# Side-chain replacements in a nanobody against a Streptomyces DUF6197 family protein

The target is a DUF6197 family protein from Streptomyces.

Target sequence: MTTVSPEQTASILTASADYIETHGWHQGSLRNPNGAVCAMGAITTIAPPDANRQTSAAERVALAALARYLDLKPEPGDTSPIAMNPGLLVSAWNDDAEDADQVITAMRHTAKDLLGGAQ

Starting nanobody, numbered sequentially along the chain: QVQLAESGGGLVQAGGSLRLSCAASGRTGRLRIMGWFRQAPGKERDFVAGIRARIGITYYADSVKGRFTITRDNYKNTLYLQMDSLKPEDTAVYYCKGYLFERETRRLESVWGQGTLVTVSS

Backbone model:
């Protein structure tokens, strides 16, 4: 059971969208030399670090929420830990997106959806 | 439009080492997640190791942890599997796998290499 709240997750996604809007959007790698980021790169930058893990719990929950909002589908029949990873899904979607607005809007809408349940 | 080609298989004695390579060609720019699977005679294809490039996250099947190391050279578009302390149980055809995103279905799809045979003798 995760300890990361919907409010924290929404905050991370909103800040990540703002980060892309101000620093630029990138496809392919997490960040380019000019500081532009992909969706995952933004979330990795914003989410608080976890010294005991390569990817923080906050980052993992935010990636999962975004993947769920977008209805991204894992490969059927592949039960490996890599195939079921929301970060894989988000990274693949980012690299196929048409523009930054698609990514920014998805993050902001996911955040709004999460907060709607918090009242 | 991505092709994967494995190499480096062969016959090796138990306790030995082998390094497999998987060269990716074609539209490789979206190939961020790759892995190795293996198929022993009469068995299903099993997960061995996976890597999410750029963030450095690696995944290993319990049976190979501490003995196998997955790496990727992004400049060469090549995935590697370093196999140390090999056992006869590691005998299998080893397959490279890449994950690609299909926009229309919002689904991950895969591309497979043709396989390379590793035989570990007693």
């Amino acid at each position: 059971m995760t300890t990361v709240s919907p409010e924290q997750t929404a905050s991370i996604l909103t800040a990540s969208a703002d980060y892309i809007e101000t620093h630029g959007w990138h496809q392919g790698s997490l960040r380019n030399p000019n500081g532009a980021v992909c969706a995952m790169g933004a979330i990795t930058t914003i989410a608080p670090p976890d010294a005991n893990r390569q990817t923080s719990a906050a980052e993992r929950v935010a990636l999962a929420a975004l993947a769920r909002y977008l209805d991204l589908k894992p490969e059927p029949g592949d039960t490996s830990p890599i195939a079921m990873n929301p970060g894989l899904l988000v990274s693949a979607w980012n690299d196929d997106a048409e523009d930054a607005d698609q990514v920014i809007t998805a993050m902001r809408h996911t955040a709004k959806d999460l907060l709607g349940g918090a009242q | 439009q991505v092709q994967l080609a494995e190499s480096g298989g062969g016959l090796v004695q138990a306790g030995g080492s082998l390094r497999l390579s998987c060269a990716a060609s074609g539209r490789t720019g979206r190939l961020r997640i790759m892995g190795w699977f293996r198929q022993a005679p009469g068995k299903e294809r099993d997960f061995v190791a996976g890597i999410r490039a750029r963030i450095g996250i690696t995944y290993y099947a319990d049976s190979v942890k501490g003995r196998f190391t997955i790496t990727r050279d992004n400049y060469k578009n090549t995935l590697y599997l370093q196999m140390d302390s090999l056992k006869p149980e590691d005998t299998a055809v080893y397959y490279c796998k890449g994950y690609l995103f299909e926009r229309e279905t919002r689904r991950l799809e895969s591309v497979w290499g043709q396989g390379t045979l590793v035989t570990v003798s007693s």

All structures and binding outcomes described here are computed predictions, and none has been measured.

## M34→Y

The replacement M34→Y in CDR1 is predicted to be tolerated, with no real change, so the starting design remains the parent. Methionine only grazes target I82, and tyrosine does the same. The aromatic ring finds nothing further to engage.

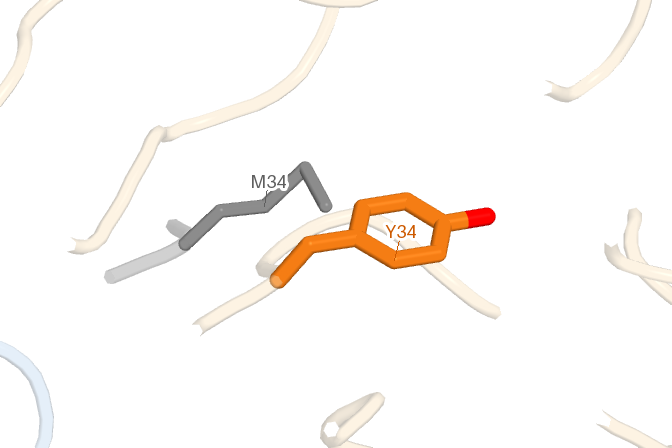
M34→Y, with the old side chain in gray and the new one in orange; target residues, blue in close-ups, are too distant to appear here. These views use one predicted model apiece and draw its polar contacts as dashes; the description keeps to bonds found in a majority of the models.

## L108→W

In CDR3, L108→W is predicted to be damaging and is dropped. The leucine lies against target L89 while its backbone hydrogen-bonds to the backbone of target K73. The mutant cannot be placed reliably on the target, so its contacts are unknown. The indole may be too large to fit where the main chains pair.

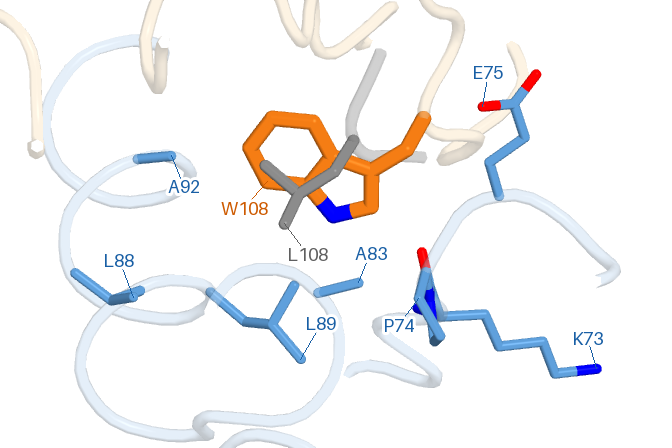
L108→W among target K73, P74, E75, A83, L88, L89 and A92.

## R106→V

The prediction for R106→V is damaging, and the parent keeps its arginine. This CDR3 residue hydrogen-bonds to the backbone of target L70, rests on target L72 and pairs its main chain with that of target K73. Valine yields no trustworthy model of the complex. A short, branched side chain presumably lacks the reach to lie along this stretch, and it has no hydrogen-bond donor.

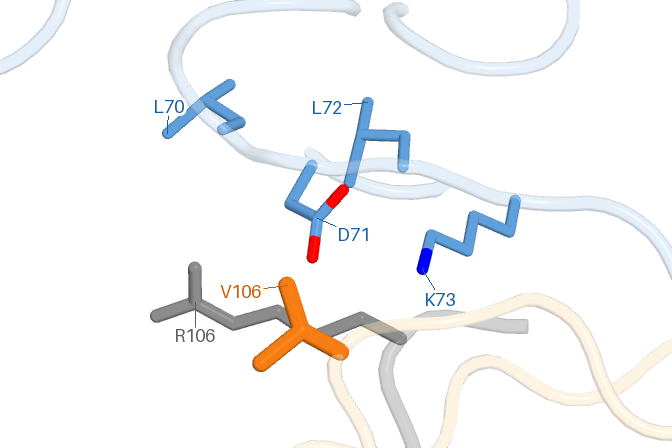
R106→V beside target L70, D71, L72 and K73.

## T105→L

T105→L in CDR3 is predicted to be strongly advantageous, and this mutant becomes the parent. Threonine and leucine both merely brush target K73. Nearby, binder L108 gains contact with target P74, while binder R103 loses its salt bridge to target D96. These shifts do not readily explain so large a gain; an effect on the loop's conformation is one possibility.

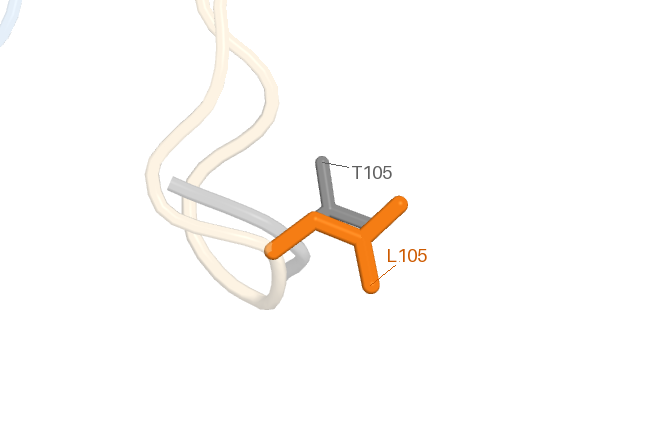
T105→L, with no target residue near enough to draw.

## M34→Q

M34→Q is predicted to be advantageous and is carried forward. Glutamine, like methionine, makes only glancing contact with target I82, so the interface offers no explanation. Since tyrosine makes no difference here, a flexible polar side chain may suit the nanobody's own structure at this position.

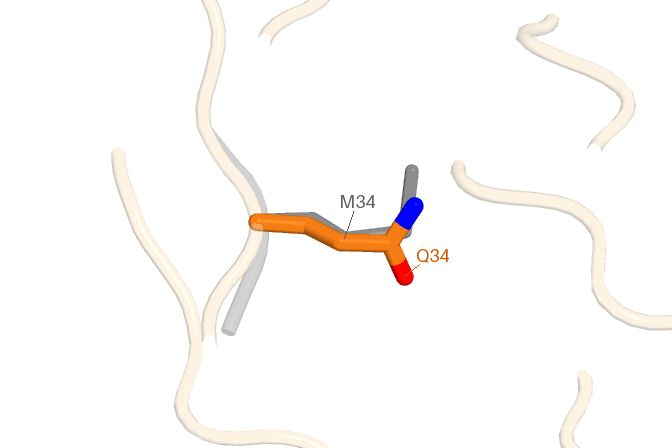
M34→Q, with no target residue within drawing distance.

## R103→K

Exchanging one basic CDR3 residue for another, R103→K is predicted to be tolerated, without gain, and the parent stands. Lysine keeps the arginine's contact and salt bridge with target E98 but gives up its hydrogen bond to the backbone of target D96. The positive charge seems to matter more than the group that carries it.

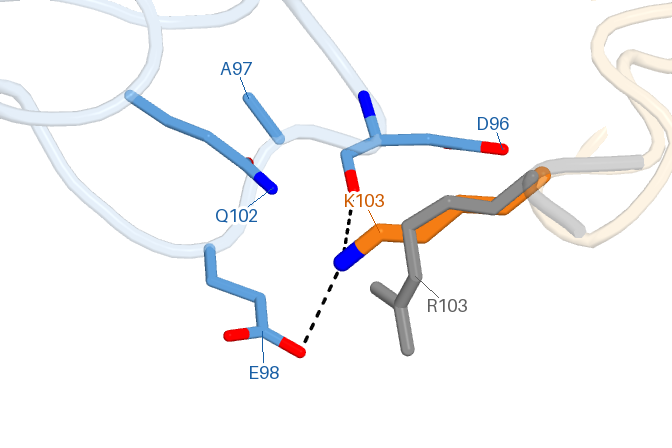
R103→K near target D96, A97, E98 and Q102.

## R52→G

Removing a CDR2 side chain with R52→G is predicted to be advantageous, giving a new parent. The arginine looks well engaged: it lies against target L88 and S91, hydrogen-bonds to that serine's side chain and backbone, and forms a salt bridge with target D95. Glycine retains only a faint contact with target L88.

The surroundings adjust, however. Binder I55 now reaches target S91, binder Y59 meets target N85, and binder R106 settles against target L70, although binder F47 leaves target S80. Removing the bulk probably lets the rest of the surface seat better, outweighing the lost polar bonds.

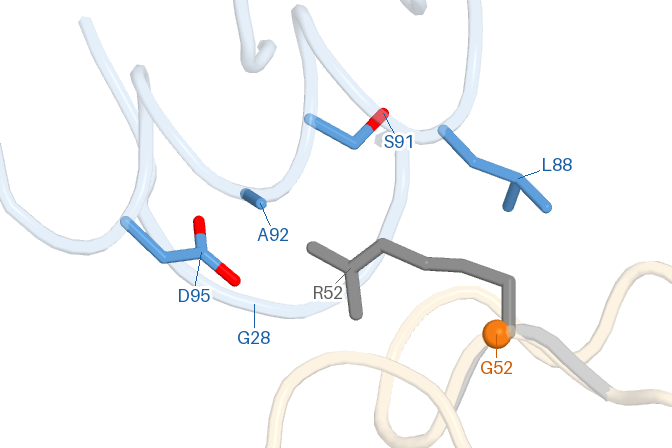
R52→G facing target G28, L88, S91, A92 and D95.

## R107→Y

R107→Y in CDR3 is predicted to be severely damaging and is not kept. Arginine runs along target K73, E75 and P76, whereas tyrosine trades the last of these for target P74. Binder K97 loses its salt bridge to target E75, binder L105 loses the backbone hydrogen bond it makes to target K73 in this parent, and binder I55 comes away from target S91. The rigid ring appears to disturb the fit of CDR3 along this target loop.

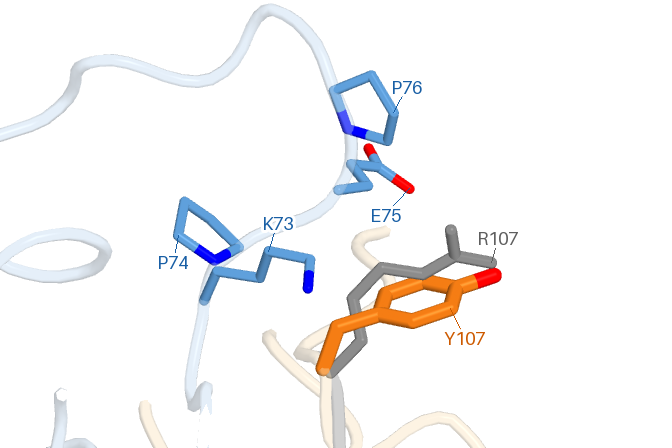
R107→Y against target K73, P74, E75 and P76.

## I57→T/Y99→H/S110→T

Together, I57→T/Y99→H/S110→T are predicted to be highly damaging, and none is retained. In the parent, binder I57 touches target M40, and binder S110 hydrogen-bonds to target E75. Binder Y99 hydrogen-bonds to target D78 and S80 while covering target I82 and A83. No dependable binding arrangement emerges for the mutant. Lost hydrophobic surface, a shorter ring or added branching could each contribute, but their effects cannot be separated.

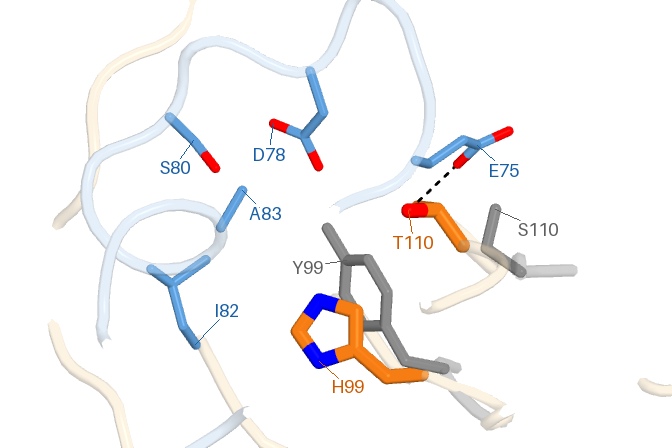
Y99→H/S110→T with target E75, D78, S80, I82 and A83.

## K97→A/F101→R/L105→P

The CDR3 mutant K97→A/F101→R/L105→P is predicted to be very damaging, leaving the parent in place. Alanine removes the lysine's salt bridges to target E75 and D78. Arginine pairs with target D96 but abandons the phenylalanine's hydrophobic contacts with target L72, A92 and W93. Proline loses the backbone hydrogen bond to target K73 and only skims target W93.

Elsewhere, binder I33, R54 and I55 gain contacts, but the losses include binder Y59's contact with target I82 and binder Y99's hydrogen bond to target D78. Any of the replacements could be responsible.

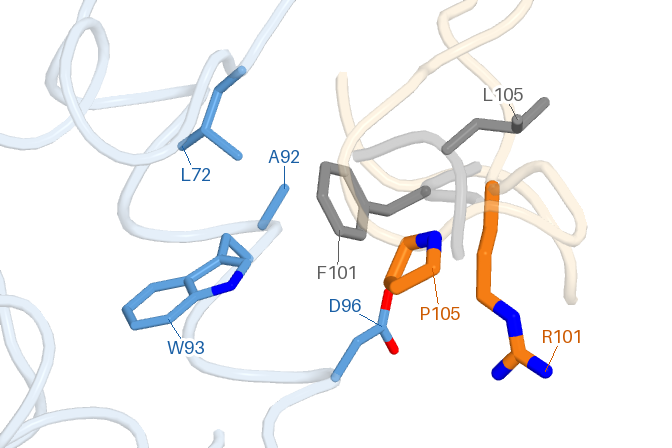
F101→R/L105→P with target L72, A92, W93 and D96.

## G29→D/A53→V/R103→K

The combination G29→D/A53→V/R103→K is predicted to be advantageous, and all three pass into the parent. Binder positions 29 and 53 have no consistent target contact before or after. Lysine preserves the salt bridge to target E98 and, this time, the hydrogen bond to the backbone of target D96, and it leans on that aspartate instead of the glutamate.

Binder R54 also gains a salt bridge to target D95, perhaps because the neighboring valine adjusts CDR2. R103→K alone is neutral in an earlier parent, which hints that the other replacements matter, but neither is isolated.

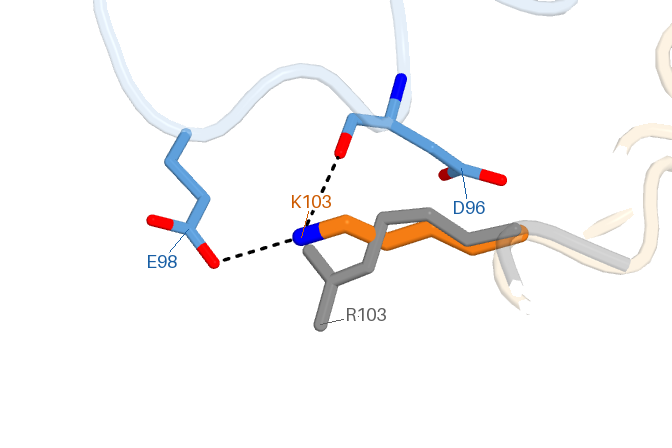
R103→K beside target D96 and E98.

## R107→Q

R107→Q is predicted to be tolerated, leaving the design about level, and is not adopted. Glutamine stays against target K73 and P76 and lets go of target E75. The charge therefore looks dispensable, and tyrosine's cost at this position more likely comes from its shape.

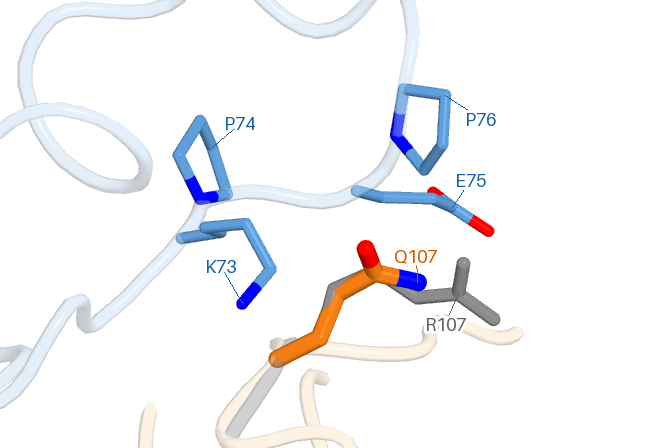
R107→Q alongside target K73, P74, E75 and P76.

## Y99→S

A severely damaging outcome is predicted for Y99→S, so the tyrosine stays. Serine finds a hydrogen bond to target E75, but forfeits those to target D78 and S80, along with the ring's contacts with target I82 and A83. Binder L108 also loses touch with target A83. Tyrosine seems suited here because it covers a hydrophobic surface while delivering a hydroxyl to the polar residues beside it.

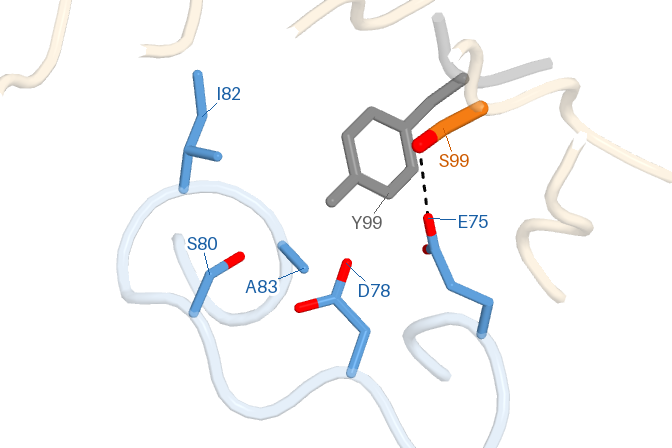
Y99→S among target E75, D78, S80, I82 and A83.

## L105→A

Trimming the side chain with L105→A is predicted to be tolerated, with no net effect; the parent keeps leucine. Where leucine scarcely meets target K73, alanine makes a backbone hydrogen bond to it, though binder R107 moves close to that lysine's like charge. Because alanine serves about as well, the earlier gain may owe more to removing the polar, β-branched threonine than to adding leucine's bulk.

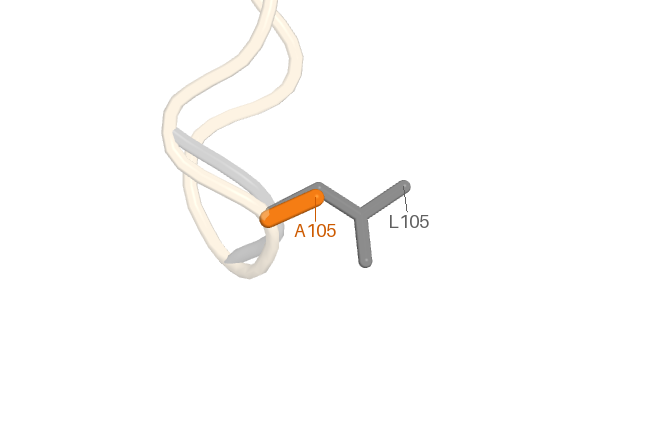
L105→A, with no target residue close enough to show.

## Y59→F

Y59→F in CDR2 is predicted to be tolerated but brings no benefit, and the parent is unchanged. Both rings sit against target I82, N85 and L88. The aromatic surface apparently does the work, with little help from the hydroxyl.

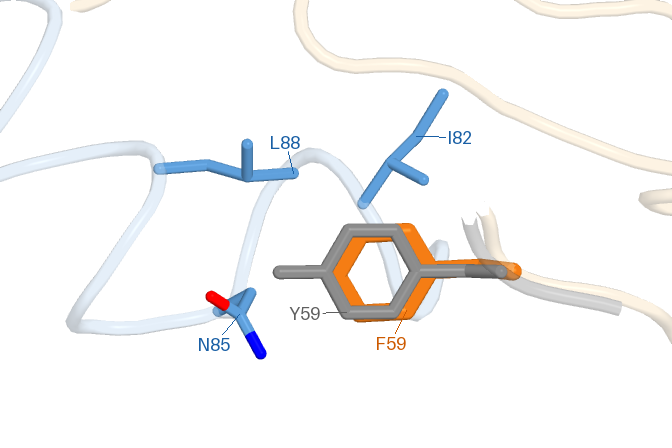
Y59→F against target I82, N85 and L88.

## K97→R

The K97→R mutant is predicted to be tolerated, on a par with the parent, which is retained. Arginine reproduces the salt bridges to target E75 and D78. Binder S110 gains a backbone hydrogen bond to target E75, while binder Y99 loses some contact with target D78. Either cation seems to satisfy this acidic loop.

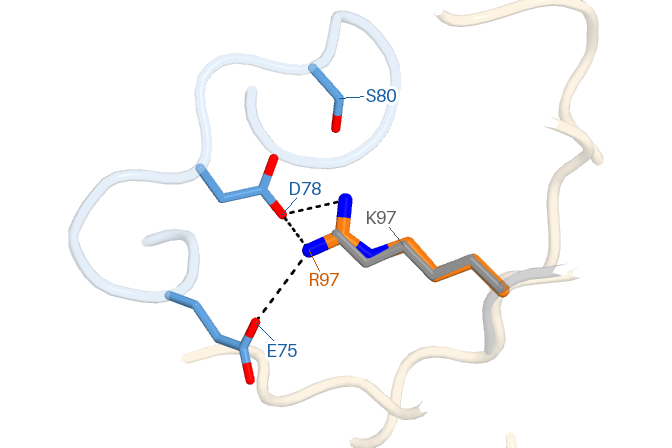
K97→R near target E75, D78 and S80.

## G50→A

Adding a methyl group to CDR2, G50→A is predicted to be strongly damaging and is discarded. Glycine hardly reaches target I82, whereas alanine presses against it. Binder I55 and I57 gain contacts with target M40 and L30, respectively, but binder Y99 no longer lies against target D78 and A83, and binder L108 also leaves that alanine. The methyl probably acts as a wedge, shifting the target away from CDR3.

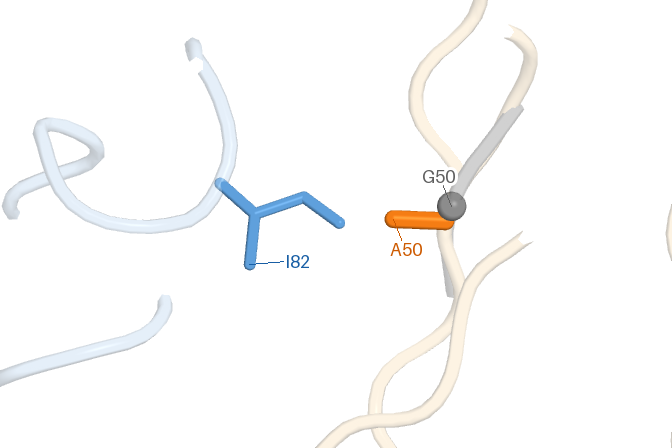
G50→A next to target I82.

## G52→D

For G52→D, the prediction is severely damaging, and glycine is kept. Aspartate turns a marginal contact with target L88 into a firm one, putting a charged residue against a hydrophobic side chain. Binder F47 regains target S80 and binder Y59 hydrogen-bonds to target N85, but binder R32, F37 and I55 lose contacts with target D95, I82 and S91, respectively. Glycine outperforms both arginine and aspartate, suggesting that this site favors free space over a charged side chain of either sign.

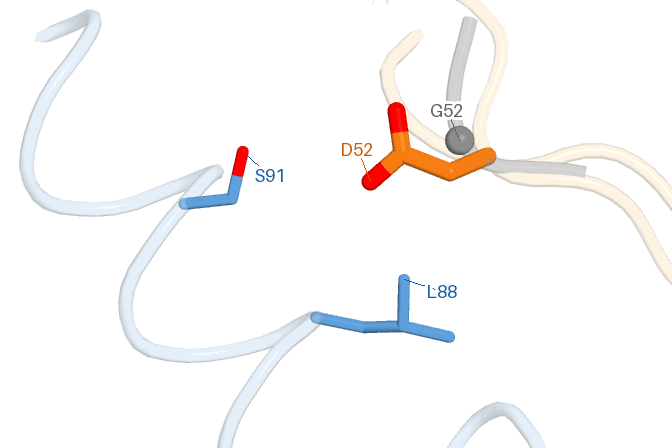
G52→D facing target L88 and S91.

## G29→D/M34→Q/R52→G/A53→V/R103→K/T105→L

The best design overall carries these six replacements, which together are predicted to be strongly advantageous relative to the starting nanobody. Its interface is modelled with confidence.

Final sequence: QVQLAESGGGLVQAGGSLRLSCAASGRTDRLRIQGWFRQAPGKERDFVAGIGVRIGITYYADSVKGRFTITRDNYKNTLYLQMDSLKPEDTAVYYCKGYLFEKELRRLESVWGQGTLVTVSS

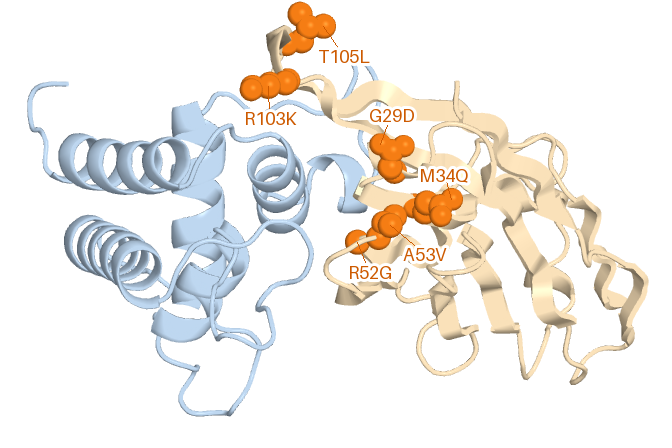
The whole final complex, with the target in pale blue, the binder in pale orange and side chains that differ from the start as orange spheres.

## What the predictions favor against this target

The predictions favor a CDR3 that follows the target loop around K73 and E75, with binder R106 and L108 pairing backbone to backbone. Valine at 106 and tryptophan at 108 are disfavored. Between them, binder position 107 accepts arginine or glutamine but fares badly with tyrosine, while position 105 does well with leucine or alanine in place of the original threonine.

Binder Y99 is the clearest side-chain anchor, combining hydrophobic contact with hydrogen bonds to target D78 and S80. Binder F101 covers target L72, A92 and W93 and looks worth keeping, although it is never replaced alone. Binder positions 97 and 103 face acidic residues, and lysine or arginine serves at either.

Around target I82 and L88, the models favor keeping an aromatic ring at binder position 59 and glycine at 50 and 52. Side chains at those glycine positions are best avoided, since the contacts they make appear to cost more useful ones elsewhere. Glutamine is favored at binder position 34, for reasons the contacts do not reveal.